# Tuning a Minibinder for a Molybdopterin Oxidoreductase

Target, a molybdopterin oxidoreductase from an unclassified Methylobacterium: MESIPKFLQGVFGYTGAGLDRSALLASTLIYTVPSTKRAQFVYLRAGNAGPELVCLSLVIAGKAARYLPIGAKAGMNVPLTIVEDLQPDTRVEIHISAPEGATGQVVVDVGLLEI

Starting design, a 78-residue minibinder: SNYTEKERPEAGVYEAAIELLKKRERVRRELGEESEPFKTVRSQLKNVLKLFRILVKQSGVENPDFDKAMEEIERVLQ

Modelled complex:
């Protein structure tokens, strides 16, 4: 059984609608585990180049699994090595919320293994 | 870092709040309350407080540690 690395990554702009209004950050940050495989998170790295705190959300099967606030001009690295395998067909999304009217860019790099 | 399946999604917000409170005190001591870094940390604390209130409302769960952290943030922002 070979593991195959997968990455959800890029630089994304955002316009905040309020910290209470989380939304998908980008369509390229959607991942569905193949029906014949399982997947495991390895890491999440992110950076916020904007002037205000934002909150990233790791959404698994439509439910927020982790909230990840990132301060202005700050970054974070979250090792995700401790969790259950993602079952076949599980949908993963990266969401964001930010203060209303806030604009900026975030860098996202999520690593997974398909097994 | 080791996460357990029992950790709540909002635990990261609590950790961020504690770190920002520590950062506020360091910046206040080293650069003073009129410095731009201090104003930035205060703005971040205001946003973390809003986020706390949102997540506590959504979860419906009472947690004394969250309450204490929110009260401390409110105290230092006065």
């Amino acid at each position: 059984m070979e593991s195959i690395p997968k990455f959800l990554q890029g630089v994304f702009g955002y316009t905040g609608a309020g910290l209470d209004r989380s939304a998908l950050l980008a369509s390229t940050l959607i991942y569905t585990v193949p029906s014949t495989k399982r997947a495991q998170f390895v890491y999440l790295r992110a950076g916020n180049a904007g002037p205000e705190l934002v909150c990233l959300s790791l959404v698994i099967a439509g439910k927020a699994a982790r909230y990840l606030p990132i301060g202005a001009k700050a970054g974070m690295n979250v090792p995700l090595t401790i969790v259950e395998d993602l079952q076949p067909d599980t949908r993963v999304e990266i969401h964001i919320s930010a203060p209303e009217g806030a604009t900026g860019q975030v860098v996202v790099d999520v690593g997974l293994l398909e097994i | 870092s080791n996460y357990t399946e029992k950790e709540r999604p909002e635990a990261g917000v609590y950790e961020a709040a504690i770190e920002l409170l520590k950062k506020r005190e360091r910046v206040r001591r080293e650069l003073g309350e009129e410095s731009e870094p201090f104003k930035t940390v205060r703005s971040q604390l205001k946003n973390v407080l809003k986020l706390f209130r949102i997540l506590v409302k959504q979860s419906g769960v009472e947690n004394p540690d969250f309450d204490k952290a929110m009260e401390e943030i409110e105290r230092v922002l006065q």

The target site combines strand residues (Cys55, Ala64 through Tyr67, Pro69, Ile70 and Ser97) with loop residues (Leu19, Asp20, Glu52, Leu53, Gly71, Ala72 and Pro99). All structures and binding outcomes here are computed, not measured. Each round changes the working design, meaning the best binder so far.

## Round 1

Problem: What happens on changing binder Ala16 to Leu in helix 1 and Ile54 to Leu in helix 2?

Solution: Predicted binding is weaker, so the starting design stays. Neither version can be placed reliably on the target, leaving no contacts to explain the difference.

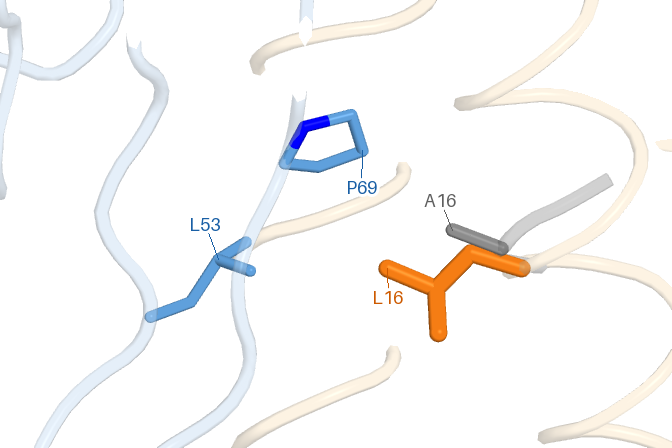
Ala16 to Leu near target Leu53 and Pro69, with the old side chain gray, the new one orange and target residues blue. Throughout, dashed lines are the polar contacts of just the one model drawn; the text goes by what most predictions agree on, which may be fewer bonds.

## Round 2

Problem: What does Ala16 to Leu do alone?

Solution: The modelled interaction gets much stronger, and this becomes the working design. The binder now takes a definite position, with Leu16 against target Leu53 and Pro69. Leucine probably reaches a hydrophobic patch that alanine is too short to cover. The comparison also implicates Ile54 to Leu in round 1: side chains of equal size are not always interchangeable.

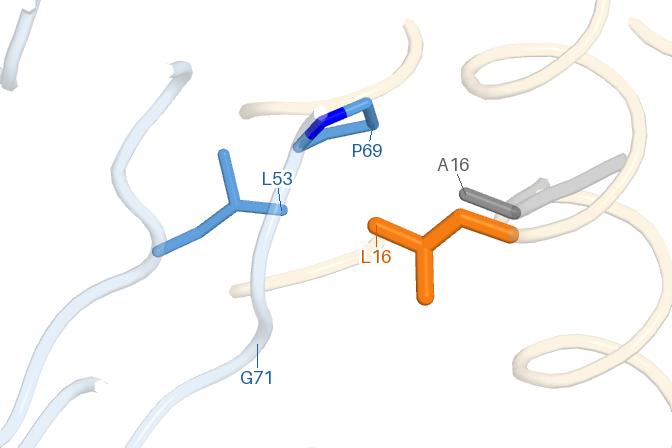
Ala16 to Leu beside target Leu53, Pro69 and Gly71.

## Round 3

Problem: How does Gln58 to Lys, in helix 2, fare?

Solution: Predicted binding is about the same, and Gln58 stays. Glutamine grazes target Asp20, while lysine grazes target Tyr67. Neither seems engaged enough to matter.

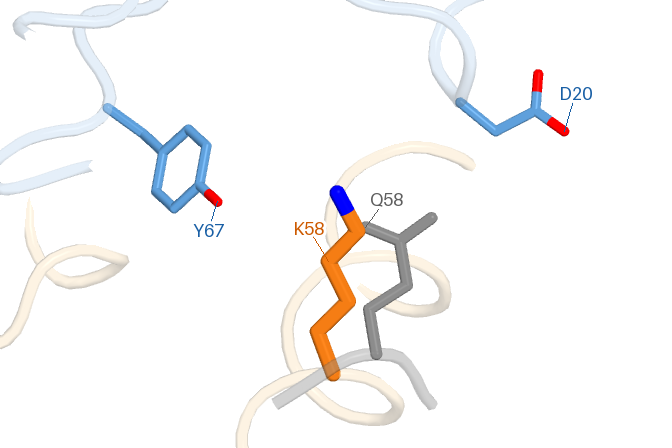
Gln58 to Lys with target Asp20 and Tyr67.

## Round 4

Problem: What follows from Asn2 to Tyr, in the binder's opening loop?

Solution: The change is computed to be roughly neutral and is set aside. Neither side chain holds a lasting target contact. Binder Glu7 gains a salt bridge to target Arg66, without evident benefit.

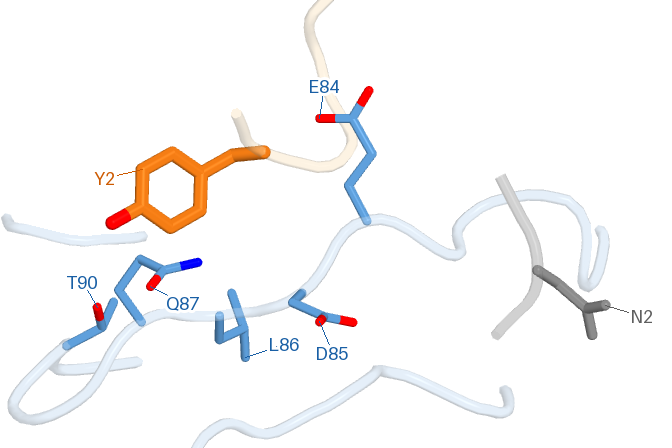
Asn2 to Tyr near target Glu84, Asp85 and Leu86, with the old binder laid onto the new pose.

## Round 5

Problem: What is the effect of Arg8 to Val, in helix 1?

Solution: The modelled interaction gets weaker, so Arg8 remains. Both residues only brush target Arg66, which explains little. Binder Gln44 loses its packing against target Gly71 and Ala72, suggesting an indirect effect on how the binder sits.

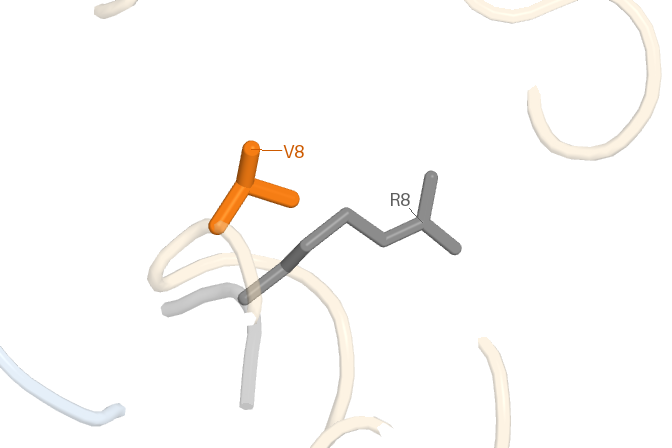
Arg8 to Val, with no target residue near enough to draw.

## Round 6

Problem: How does the design respond to Leu16 to Lys?

Solution: Predicted binding is far weaker, and Leu16 is retained. Leucine covers target Leu53 and Pro69, whereas the lysine variant has no dependable placement. Burying a charge against this nonpolar patch is probably too costly.

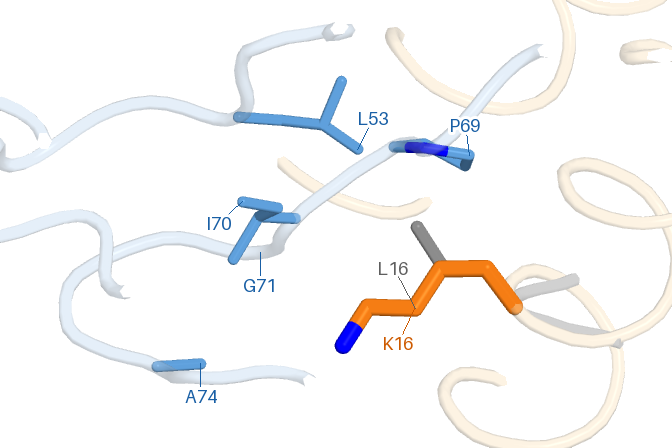
Leu16 to Lys near target Leu53 and Pro69, with the variant laid onto the earlier pose.

## Round 7

Problem: What does Val48 to Leu do in helix 2?

Solution: It is computed to be favorable and joins the working design. Valine scarcely reaches target Leu53, while the longer leucine rests against it, plausibly filling a gap. Binder Ser59 also gains a hydrogen bond to target Tyr67, while Leu16 gives up target Leu53 but keeps Pro69.

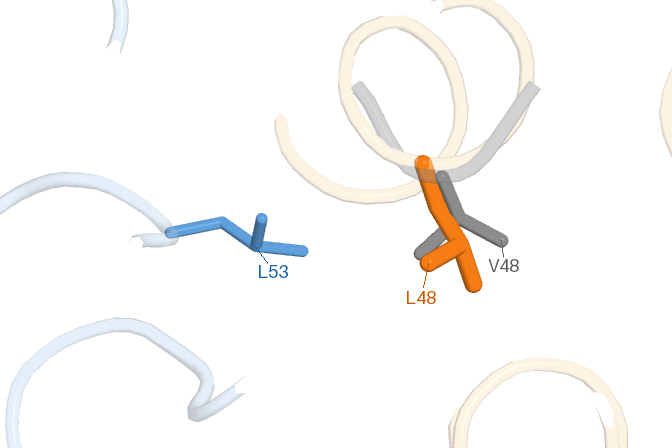
Val48 to Leu beside target Leu53.

## Round 8

Problem: What comes of pairing Leu16 to Met with Gln44 to Leu, in helix 2?

Solution: The modelled interaction gets much weaker, and both are dropped. In the working design, Leu16 meets target Pro69 and Gln44 hydrogen-bonds to the backbone of target Ala72; the variant cannot be reliably positioned. Methionine is more flexible, and a leucine side chain cannot form that bond, so either change could be responsible.

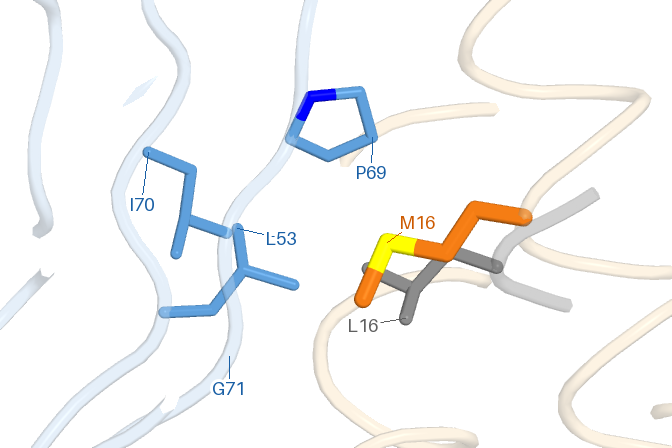
Leu16 to Met with target Leu53, Pro69, Ile70 and Gly71.

## Round 9

Problem: How does Gln58 to Lys fare with Leu48 now present?

Solution: Predicted binding again holds level, and the change is not kept. A glancing contact moves from target Asp20 to Tyr67, and binder Ser59 loses its hydrogen bond to that tyrosine at little apparent cost.

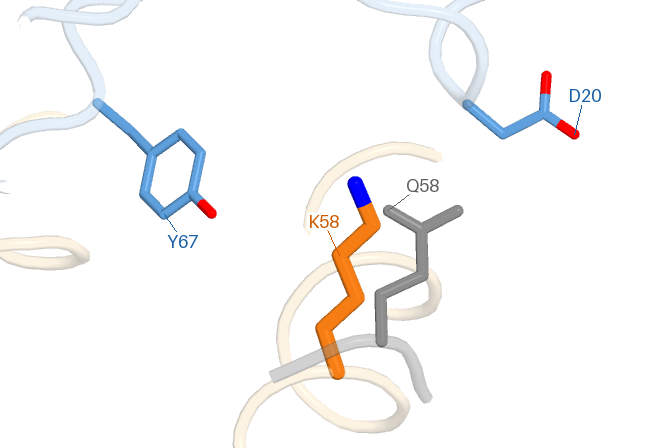
Gln58 to Lys near target Asp20 and Tyr67.

## Round 10

Problem: What happens with Glu7 to Ile, in the opening loop?

Solution: The modelled interaction is essentially unchanged, so Glu7 stays. Both residues lie against target Arg66, but the variant lacks a backbone hydrogen bond to it. That bond appears dispensable.

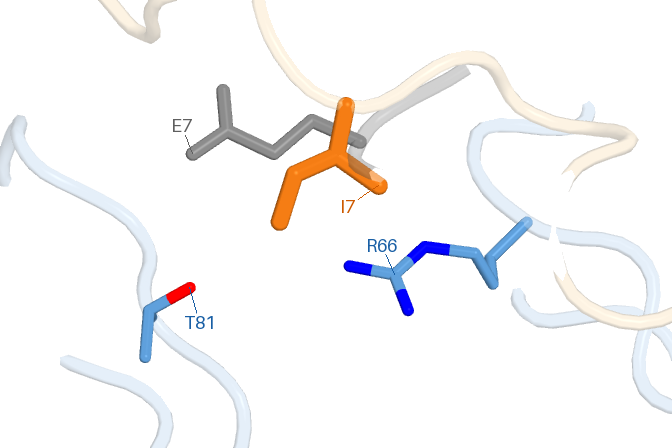
Glu7 to Ile with target Arg66 and Thr81.

## Round 11

Problem: What results from Glu7 to Asp together with Gly12 to Val, in helix 1?

Solution: The pair is computed to be unfavorable and is discarded. Asp7 trades the backbone hydrogen bond for a salt bridge to target Arg66, and Val12 presses on target Pro69, which glycine only skims. However, binder Pro9 loses its contact with target Ala65 and its backbone hydrogen bond to target Tyr67, and Ser59 loses its bond too. Added bulk at position 12 may push the helix away, though neither change is tested alone.

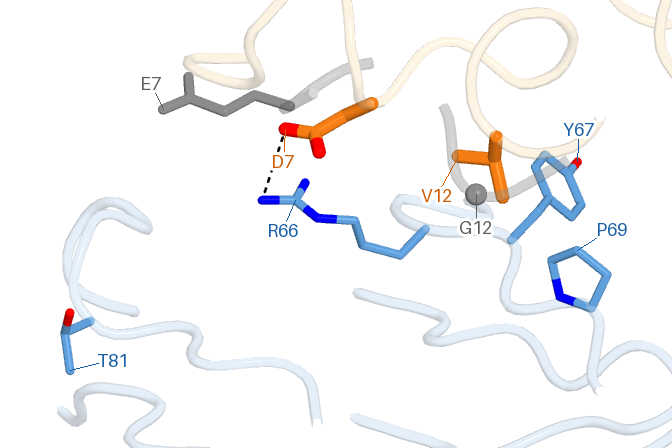
Glu7 to Asp and Gly12 to Val near target Arg66, Tyr67 and Pro69.

## Round 12

Problem: How do Glu7 to Trp and Leu48 to Lys perform together?

Solution: Predicted binding is much weaker, and neither is kept. The binder sits differently: Trp7 meets target Arg66 and Val78, while Lys48 loses leucine's hold on target Leu53 and finds no stable partner. A charge at this hydrophobic position is a likely cause, but tryptophan may contribute.

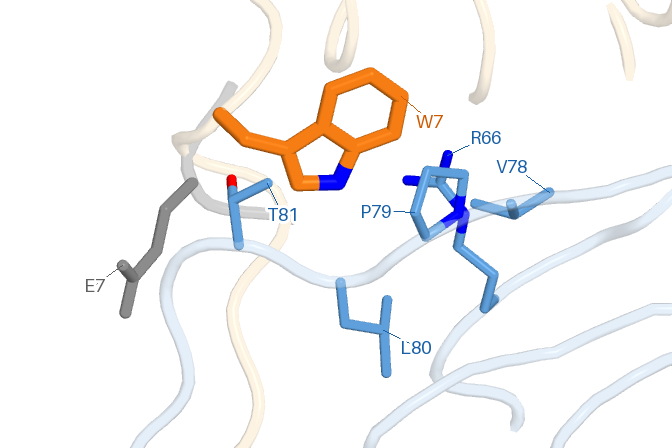
Glu7 to Trp near target Arg66 and Val78, with the old binder laid onto the new pose.

## Round 13

Problem: What about Arg8 to Tyr with Lys50 to Tyr, in helix 2?

Solution: The pair is computed to be about neutral, and the working design stands. Tyr8 loses arginine's faint contact with target Arg66. Tyr50 lies against target Leu19 and Asp20, where lysine only grazes Leu19. That gain may be offset as binder Ile54 leaves target Leu19 and Ser59 loses its hydrogen bond.

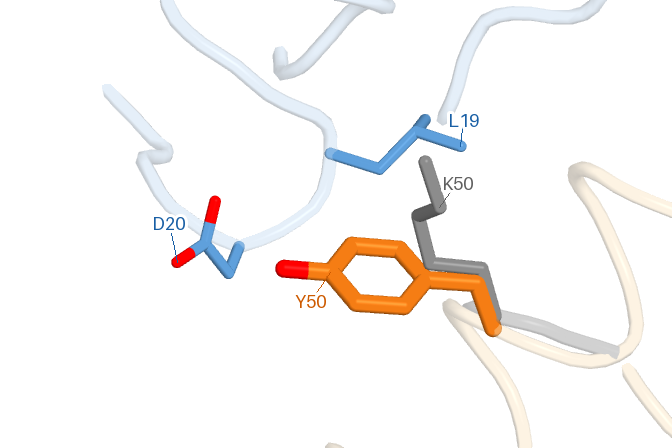
Lys50 to Tyr beside target Leu19 and Asp20.

## Round 14

Problem: What do Leu48 to Ile and Gln58 to Lys do jointly?

Solution: Predicted binding hardly moves, and neither is adopted. Ile48 keeps target Leu53 and adds Pro69, while binder Leu16 regains target Leu53. Lys58 has no lasting contact, and Ser59 loses its hydrogen bond. Position 48 seems to accept either hydrophobic isomer.

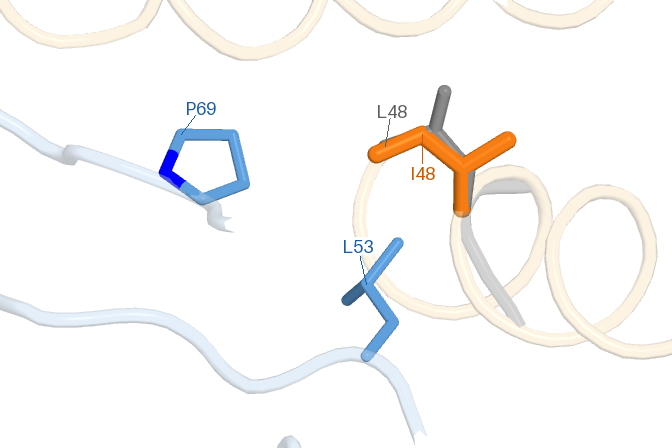
Leu48 to Ile with target Leu53 and Pro69.

## Round 15

Problem: What follows from Gln44 to Asp and Ser59 to His, both in helix 2?

Solution: The modelled interaction gets far stronger, and both are carried forward. Asp44 preserves the hydrogen bond to the backbone of target Ala72 and also nestles against Gly71. His59 keeps serine's hydrogen bond to target Tyr67 and adds packing against it. Binder Asn47 gains a hydrogen bond to target Glu52 and contact with Leu53, while binder Leu48 reaches target Pro69. Closer packing around preserved hydrogen bonds probably helps, but the credit cannot be divided.

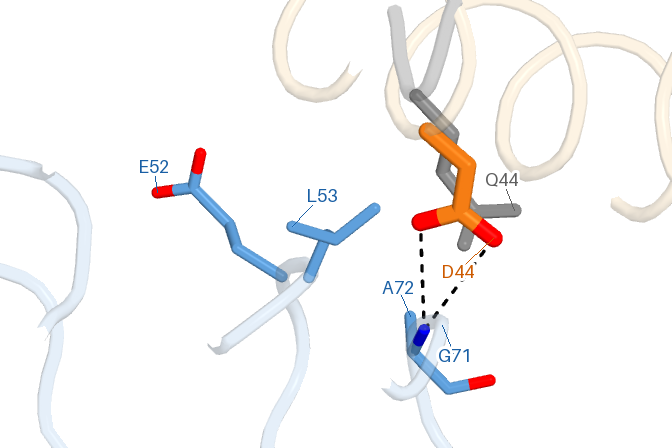
Gln44 to Asp among target Glu52, Leu53, Gly71 and Ala72.

## Round 16

Problem: How does Pro9 to Ser, in helix 1, combine with Asp44 to Lys?

Solution: The pair is computed to be highly unfavorable and is rejected. In the working design, Pro9 fits against target Ala65 and Tyr67 and shares a backbone hydrogen bond with the latter, while Asp44 holds target Gly71 and Ala72. The variant has no trustworthy placement, perhaps because either or both of these footholds are disturbed.

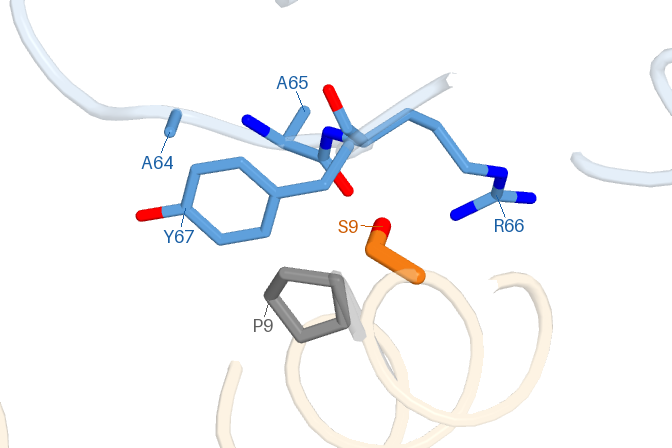
Pro9 to Ser near target Ala64 through Tyr67, with the variant laid onto the earlier pose.

## Round 17

Problem: What is the effect of Glu10 to Leu, in helix 1, with Lys50 to Glu?

Solution: Predicted binding is stronger, and both are kept. Marginal contacts become firm ones, Leu10 with target Tyr67 and Glu50 with target Leu19. Leucine suits an aromatic neighbor, and glutamate may pack through its methylene groups, though neither effect is isolated. Together they apparently outweigh binder Leu51 leaving target Pro69 and binder Arg8 nearing the like charge of target Arg66.

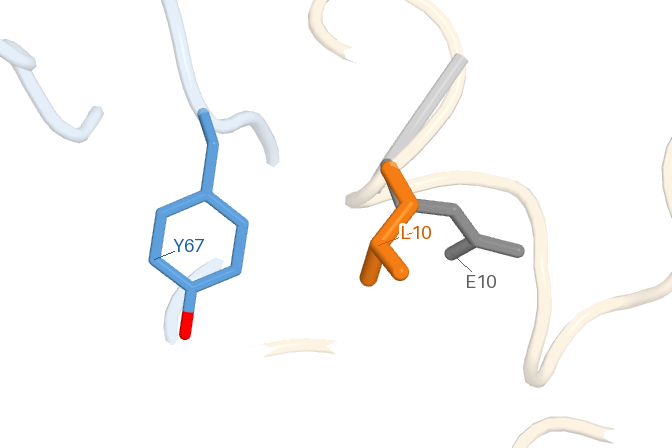
Glu10 to Leu beside target Tyr67.

## What this target wants

The best design comes from round 17, with a confidently modelled interface and far stronger predicted binding than the start. It carries Glu10 to Leu, Ala16 to Leu, Gln44 to Asp, Val48 to Leu, Lys50 to Glu and Ser59 to His.

Final design: SNYTEKERPLAGVYELAIELLKKRERVRRELGEESEPFKTVRSDLKNLLELFRILVKQHGVENPDFDKAMEEIERVLQ

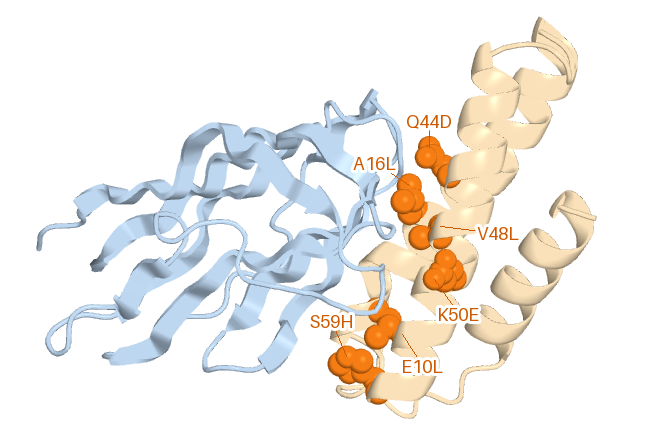
The final complex, with the target pale blue, the binder pale orange and side chains that differ from the start as orange spheres.

The predictions favor hydrophobic cover for target Leu53 and Pro69: leucine at binder position 16 and leucine, or probably isoleucine, at 48. Binder Val13 adds to the cover on target Pro69, and binder Leu51 meets target Cys55. Around target Tyr67, they favor binder Pro9 with its backbone hydrogen bond, nonpolar Leu10 and Leu55, and a side chain at 59 that both packs and hydrogen-bonds, as histidine does.

Along the target's loops, the favored design uses short polar residues, with Asp44 bonding to the backbone of target Ala72 and Asn47 to target Glu52. Binder Glu50 and Ile54 rest against target Leu19.

The predictions disfavor alanine or lysine at binder position 16, valine at 8 and leucine at 54. Lysine at 48, valine at 12, serine at 9, methionine at 16 and leucine or lysine at 44 are also suspect, though each is seen only alongside another change. The changes tried at positions 2, 7 and 58 bring no predicted gain.